Client: The target is a zeta toxin domain-containing protein from Selaginella moellendorffii, possibly just one domain of it: MKPVLVAMKGHPATGKSTLGESMAKSLHWPLIDKDDARDCLSMMIQGEEQDAARKNRLAKQLNAISYDIMFRIAETQLRLGLGVIVVCPLAWPWLFHQCQSIARRNGVEMIIVECVCRDEILWKTRLEQRAKSALLEDPLPPQISIATDSSREAWADGVQSVFDASTSVWWHKPRTWEEHQKNVARYEGQCDYETGGVRKIVVDTSAGPCLDSILQFLAQKP

The starting binder is a nanobody: QVQLVETGGGLVQAGGSLRLSCVASGGTLSIYPVGWFRQAPGKERDFVAGISAFFGFTYYQDSVKGRFTISRDNAKNTVYLQMNSLKPEDTAVYYCKAILDPDSPDDDEDDVWGRGTLVTVSS

The two are predicted to dock like this:
Amino acid sequence: MKPVLVAMKGHPATGKSTLGESMAKSLHWPLIDKDDARDCLSMMIQGEEQDAARKNRLAKQLNAISYDIMFRIAETQLRLGLGVIVVCPLAWPWLFHQCQSIARRNGVEMIIVECVCRDEILWKTRLEQRAKSALLEDPLPPQISIATDSSREAWADGVQSVFDASTSVWWHKPRTWEEHQKNVARYEGQCDYETGGVRKIVVDTSAGPCLDSILQFLAQKP
Amino acid sequence: QVQLVETGGGLVQAGGSLRLSCVASGGTLSIYPVGWFRQAPGKERDFVAGISAFFGFTYYQDSVKGRFTISRDNAKNTVYLQMNSLKPEDTAVYYCKAILDPDSPDDDEDDVWGRGTLVTVSS
């Protein structure tokens, strides 16, 4: 199969990361999630607590850099002859054009897998459960236990949990159904942009397993 | 607070060229994605070309690809749009925008627009 660039697209809690991981496992392709880069960079905003406006501007700058990191790494995979899956919101036409430019520069096809959740009750449940899980960390490790080798391993686990919680504090993903609805309205339909000749499959993650239909779609010639 | 000023617009014959400049003050452009947008009379604002924040990936609307080139000069804190092989349908007010959060809806004050520069392409 010739290398392709697959972009997972979808609103929060529609299952794009989970489905992207299943695709990557099945295809043996690298997966690059923008939020992994942003999470790693989030440590750079520690210590900015006294200037909330500066902290917010820095967080947005780091989010912009996280897109560059994702696309740079994705291009390396394409240059090595590997298919690659990128996971990001892809919510704006200019992000689509940026992704398409990378595929074209490397002579590969871009394919969009768009995840939807048509069961609104399930979608609301997923979205609010994800927000609840981000807030329900293991009990805070004892701060006084930092001085041991086993506290290094506990700090590694705690760092990941704190890291995820820190990301959720300043990330753009809605935590409630009401926030989600407000965010969708503020796009004013712009997230439903035209993709031209780029192949796109829309999958409803509330309607049961969809991996096989996606793999068949990828195997079809353009 | 970053402020953007576009210059370089004007009247040009079809087939001609112009170079637009977007100069920033009060902040550094190289740490933000920057886009050029245009608005023709009676139409909505439309994306033209973009350059990513750090690595400088460039990307273009299909209608301008091969004719327009976006570039950045970090020493001058300036982003350029070189427009070649201009057509009457390229007539518009051109705006540059620093995209401060590529994931947020546009209710955020942090996205910064320039005031625009008019490009008129005559037949």

Where do they meet?

Consultant: On a mostly helical surface. The binder's CDR2 lies against target Asp68, Arg72, Trp94 and His97, while its CDR3 reaches Lys60, Asn63, Tyr67 and nearby loops. Numbering runs sequentially along each chain, without an antibody scheme. Every structure and outcome here is a model's prediction, not a measurement.

Client: Each step mutates the parent, the best binder so far. What happens with serine 52 to tyrosine plus aspartate 101 to glutamate?

Consultant: The model makes binding far less likely and finds no reliable placement. In the parent, binder Ser52 and Asp101 hydrogen-bond to target Asp68 and Asn63, respectively. Larger side chains may not fit, but either mutation could be responsible.

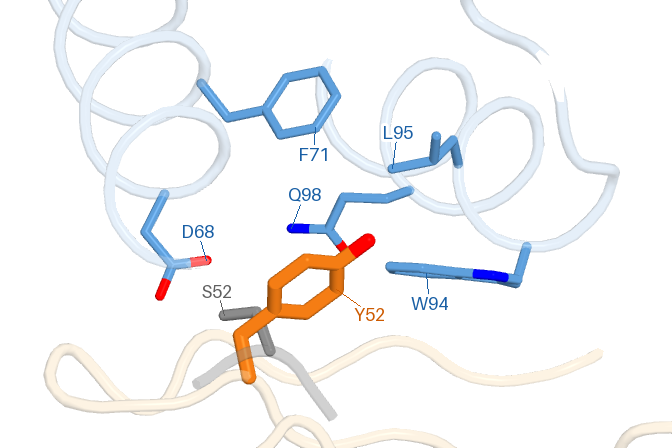
Serine 52 to tyrosine near target Asp68 and Gln98, with the old side chain gray, the new one orange and target residues blue. Each close-up shows one of several predicted models, with close polar atoms joined by dashes; the description keeps to bonds found in a majority of the models.

Client: And serine 104 to threonine with proline 105 to serine, in CDR3?

Consultant: Predicted binding is about as likely as before. Binder Pro105 rests against target Asn183, Arg186 and Tyr187; in the variant, Thr104 meets Asn183 and Ser105 meets Trp92. This stretch seems able to trade contacts. The parent stays.

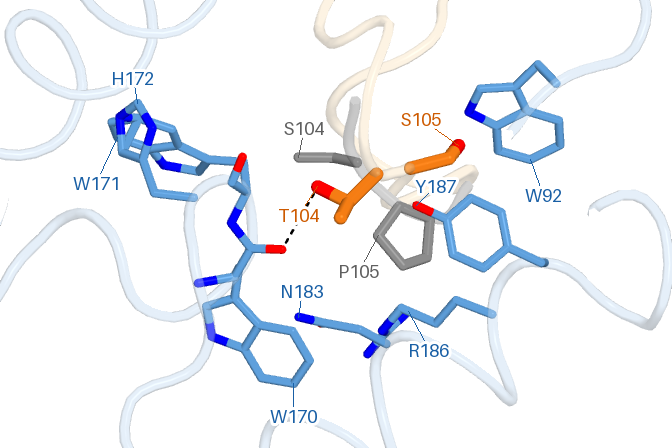
Serine 104 to threonine and proline 105 to serine, near target Trp92, Asn183 and Arg186.

Client: What about phenylalanine 54 to threonine and phenylalanine 55 to glutamate?

Consultant: The model sees little difference, so neither is kept. In CDR2, Thr54 retains the backbone hydrogen bond to target Asp68 and adds side-chain bonds to Asp68 and Arg72. Glu55 replaces the ring's contacts with a backbone bond to Arg72, and binder Ser52 loses its bond. The polar gains may simply offset the losses.

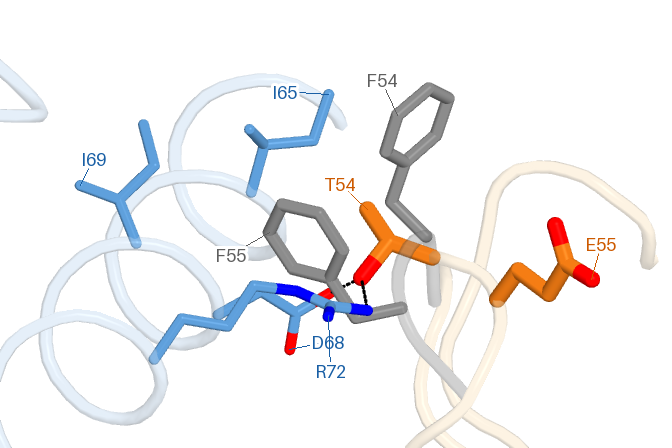
Phenylalanine 54 to threonine and phenylalanine 55 to glutamate, beside target Asp68 and Arg72.

Client: Isoleucine 31 to valine, together with tyrosine 59 to tryptophan?

Consultant: Neither more nor less likely to bind, by the model. Val31 in CDR1 still touches target Gln61. Trp59 in CDR2 keeps the tyrosine's contacts with target Trp94, His97 and Gln98, adding a hydrogen bond to Trp94's backbone. Another aromatic apparently serves equally well, and the parent stands.

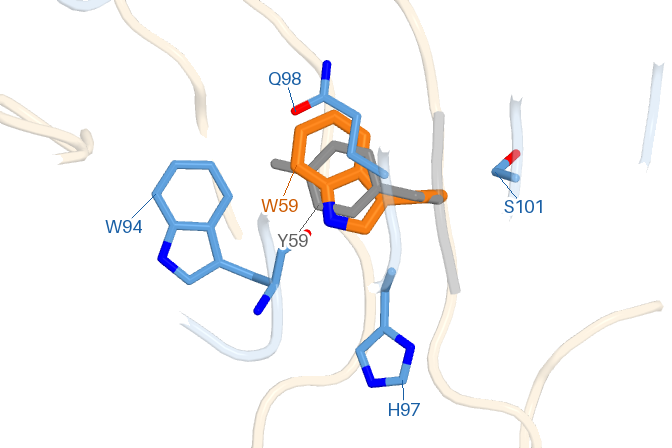
Tyrosine 59 to tryptophan, with target Trp94, His97 and Gln98.

Client: How about serine 52 to histidine, aspartate 101 to glycine and proline 102 to leucine?

Consultant: That variant is much less likely to bind, by the model, and has no dependable pose. It alters the binder's hydrogen-bonding partners for target Asp68 and Asn63, plus the proline nestled against target Ala64 and Tyr67. Crowding at 52 or a floppier CDR3 could explain it; the effects can't be separated.

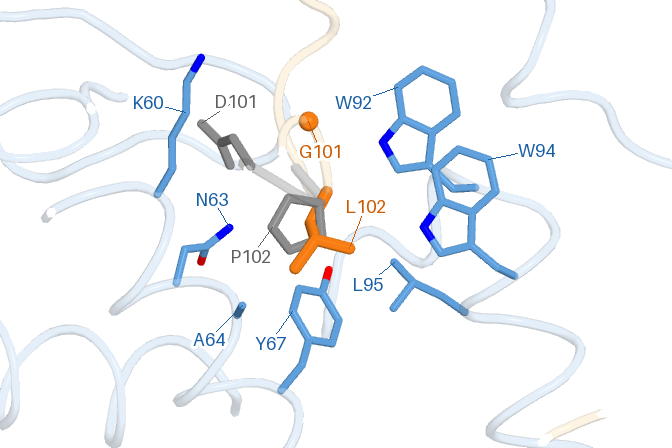
Aspartate 101 to glycine and proline 102 to leucine, near target Asn63, Ala64 and Tyr67.

Client: Phenylalanine 55 to tyrosine with aspartate 103 to phenylalanine?

Consultant: The predicted chance of binding falls sharply, leaving no trustworthy structure. Binder Phe55 lies against target Asp68 and Arg72, and tyrosine only adds a hydroxyl. Binder Asp103 forms a salt bridge with target Lys34 and hydrogen bonds with Asn63 and Tyr67, which phenylalanine's ring cannot reproduce. That makes 103 the likelier cause, though this step doesn't isolate it.

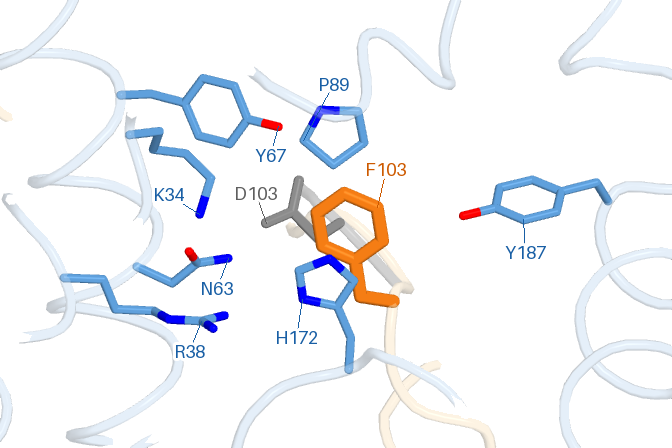
Aspartate 103 to phenylalanine, overlaid on the parent's pose near target Lys34, Asn63 and Tyr67.

Client: What does aspartate 106 to proline do alone?

Consultant: It makes binding more likely, by the model, and gives us a new parent. The CDR3 aspartate has no lasting contact, whereas proline sits against target Trp92, Trp94 and Gln190. Binder Leu100 also gains target Arg57 and Lys60, though some backbone bonds go. Proline's nonpolar ring plausibly suits the tryptophans and may stiffen the loop.

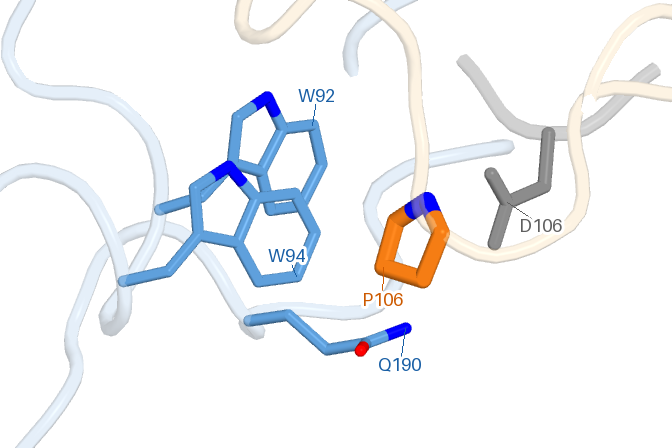
Aspartate 106 to proline near target Trp92, Trp94 and Gln190, with the old binder overlaid on the new pose.

Client: Then tyrosine 59 to arginine and aspartate 110 to glutamate?

Consultant: This pair is less likely to bind in the model and is dropped. Binder Glu110 preserves the salt bridge to target Lys60. Binder Arg59 still touches target Trp94 and hydrogen-bonds to His97, but loses Gln98, while framework Phe47 loses target His97. I suspect the missing aromatic ring.

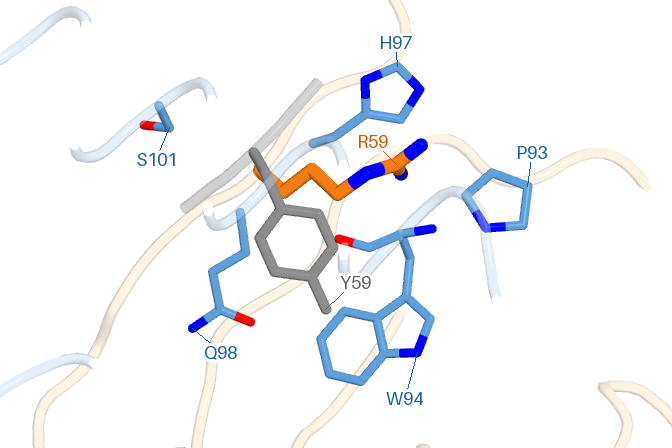
Tyrosine 59 to arginine, among target Trp94, His97 and Gln98.

Client: Isoleucine 99 to methionine by itself?

Consultant: The prediction hardly moves, and the parent remains. Neither side chain at this CDR3 position holds a target contact. Binder Asp103 loses its salt bridge to target Lys34, suggesting that bridge is dispensable.

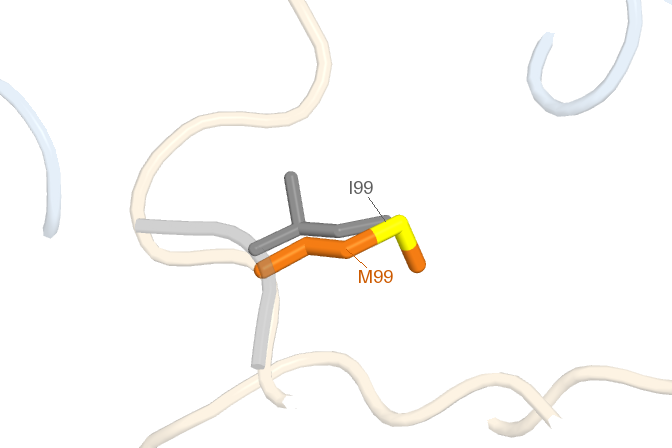
Isoleucine 99 to methionine, with no target residue close enough to draw.

Client: Suppose isoleucine 99 to methionine comes with alanine 53 to tryptophan and phenylalanine 57 to tyrosine?

Consultant: Binding becomes more likely, by the model, and all three carry forward. In CDR2, Trp53 trades alanine's backbone bond to target Asp68 for contact with target Gln61 and Ile65. Tyr57 keeps target Arg72, Ile102 and Arg105 but loses Phe71, and binder Met99 only grazes Trp94. Since methionine alone is neutral, the CDR2 pair probably matters more, perhaps through tryptophan covering nonpolar surface.

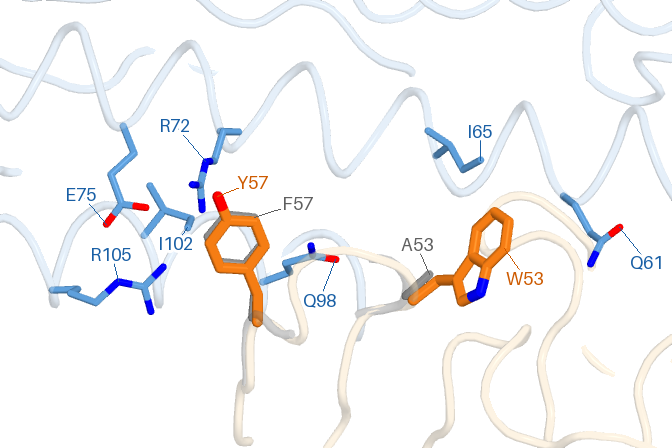
Alanine 53 to tryptophan and phenylalanine 57 to tyrosine, near target Gln61, Ile65, Arg72 and Ile102.

Client: What of threonine 28 to isoleucine, serine 52 to threonine and glutamate 109 to proline?

Consultant: By the model, these leave it less likely to bind, so the parent holds. Binder position 28 stays clear of the target, and Pro109, previously out of contact, just brushes target Arg186. Binder Thr52 loses serine's hydrogen bond to target Asp68, and Tyr57 slips off target Ile102. Even an extra methyl may crowd position 52, though that isn't isolated.

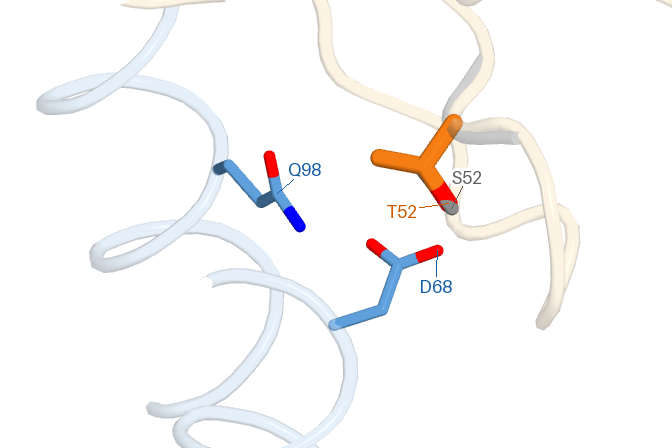
Serine 52 to threonine, beside target Asp68 and Gln98.

Client: And tyrosine 59 to arginine on its own?

Consultant: Far less likely to bind, the model says. Tyrosine's contacts with target Trp94, His97 and Gln98 shrink to a faint touch on Trp94. The binder shifts, and its framework Phe37 and Phe47 lose Trp94 too. A flexible, charged chain seems a poor substitute for a ring in this aromatic cluster, so tyrosine stays.

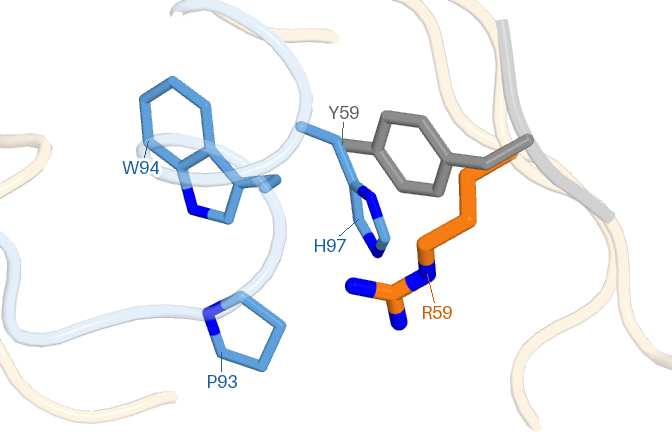
Tyrosine 59 to arginine near target Trp94 and His97, with the old binder overlaid on the new pose.

Client: How does proline 33 to serine fare with glutamate 109 to proline?

Consultant: The model rates it more likely to bind, and it becomes the parent. Ser33 in CDR1 gives up proline's contact with target Ala64, and CDR3 position 109 has no steady contact either way. Elsewhere, binder Phe54 settles against target Asp68, and an unfavorable like-charge approach between binder Lys65 and target Arg104 disappears. The mutated residues' own contacts don't explain the gain.

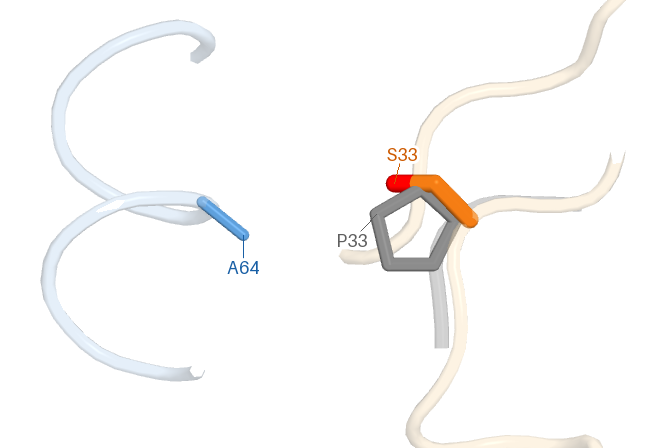
Proline 33 to serine, next to target Ala64.

Client: Serine 104 to proline?

Consultant: The modelled likelihood of binding stays level. Where serine skims target Trp92 and Trp171, binder Pro104 lies against Trp92 and Trp94 and bonds to Trp92 through its backbone. However, binder Asp103 loses its hydrogen bond to target Asn63, and Pro102 loses target Leu95. These changes may cancel, and serine is retained.

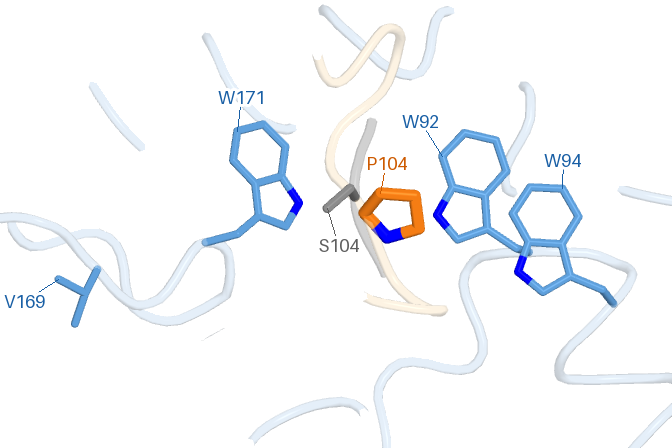
Serine 104 to proline, among target Trp92, Trp94 and Trp171.

Client: Aspartate 103 to leucine?

Consultant: Binding is much less likely, by the model. Binder Leu103 touches target Tyr67 and Leu95, but lacks aspartate's hydrogen bonds to Asn63 and Tyr67, and the backbone bonds to target Trp92 and Trp171 give way to one with Tyr187. Taken with the phenylalanine variant, this suggests the position needs a polar acceptor rather than hydrophobic bulk.

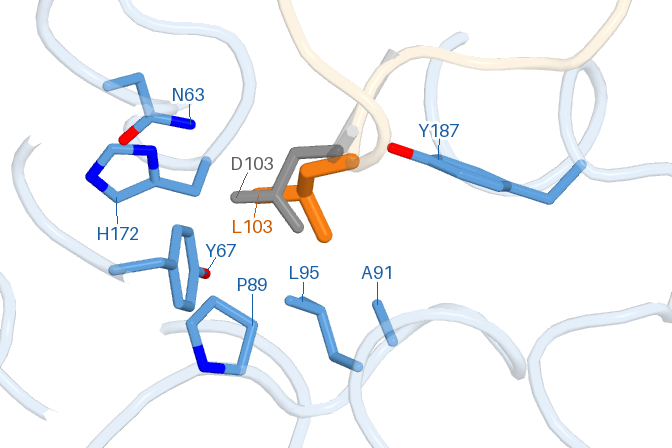
Aspartate 103 to leucine, near target Asn63, Tyr67 and Leu95.

Client: Which design comes out best overall?

Consultant: The one carrying Ser33, Trp53, Tyr57, Met99, Pro106 and Pro109. The model is confident in its interface and finds it far more likely to bind than the starting nanobody: QVQLVETGGGLVQAGGSLRLSCVASGGTLSIYSVGWFRQAPGKERDFVAGISWFFGYTYYQDSVKGRFTISRDNAKNTVYLQMNSLKPEDTAVYYCKAMLDPDSPPDDPDDVWGRGTLVTVSS

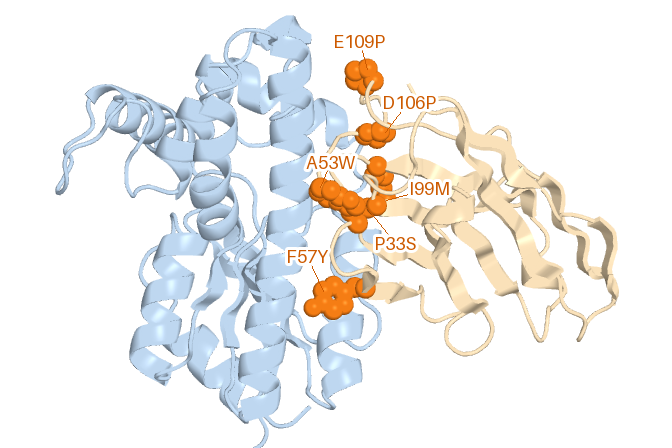
The final complex, with the target pale blue, the binder pale orange and side chains differing from the start as orange spheres.

Client: So what does this target want from a binder?

Consultant: The predictions favor an aromatic at binder position 59, supported by framework Phe37 and Phe47, around target Trp94 and His97. They favor Asp103 hydrogen-bonding to target Asn63 and Tyr67, and Pro106 beside target Trp92. With less certainty, since these mutations come in groups, they favor a small serine at binder 52 facing Asp68, tryptophan at 53 over Ile65, tyrosine at 57 by Arg72, and keeping Asp101 and Pro102.

Acidic binder residues 62, 107, 108 and 110 pair with target Arg104, Arg186 and Lys60 in the final model. Binder positions 54, 55, 104 and 105 appear tolerant. The predictions argue against arginine at 59, hydrophobic side chains at 103 and, tentatively, anything larger than serine at 52.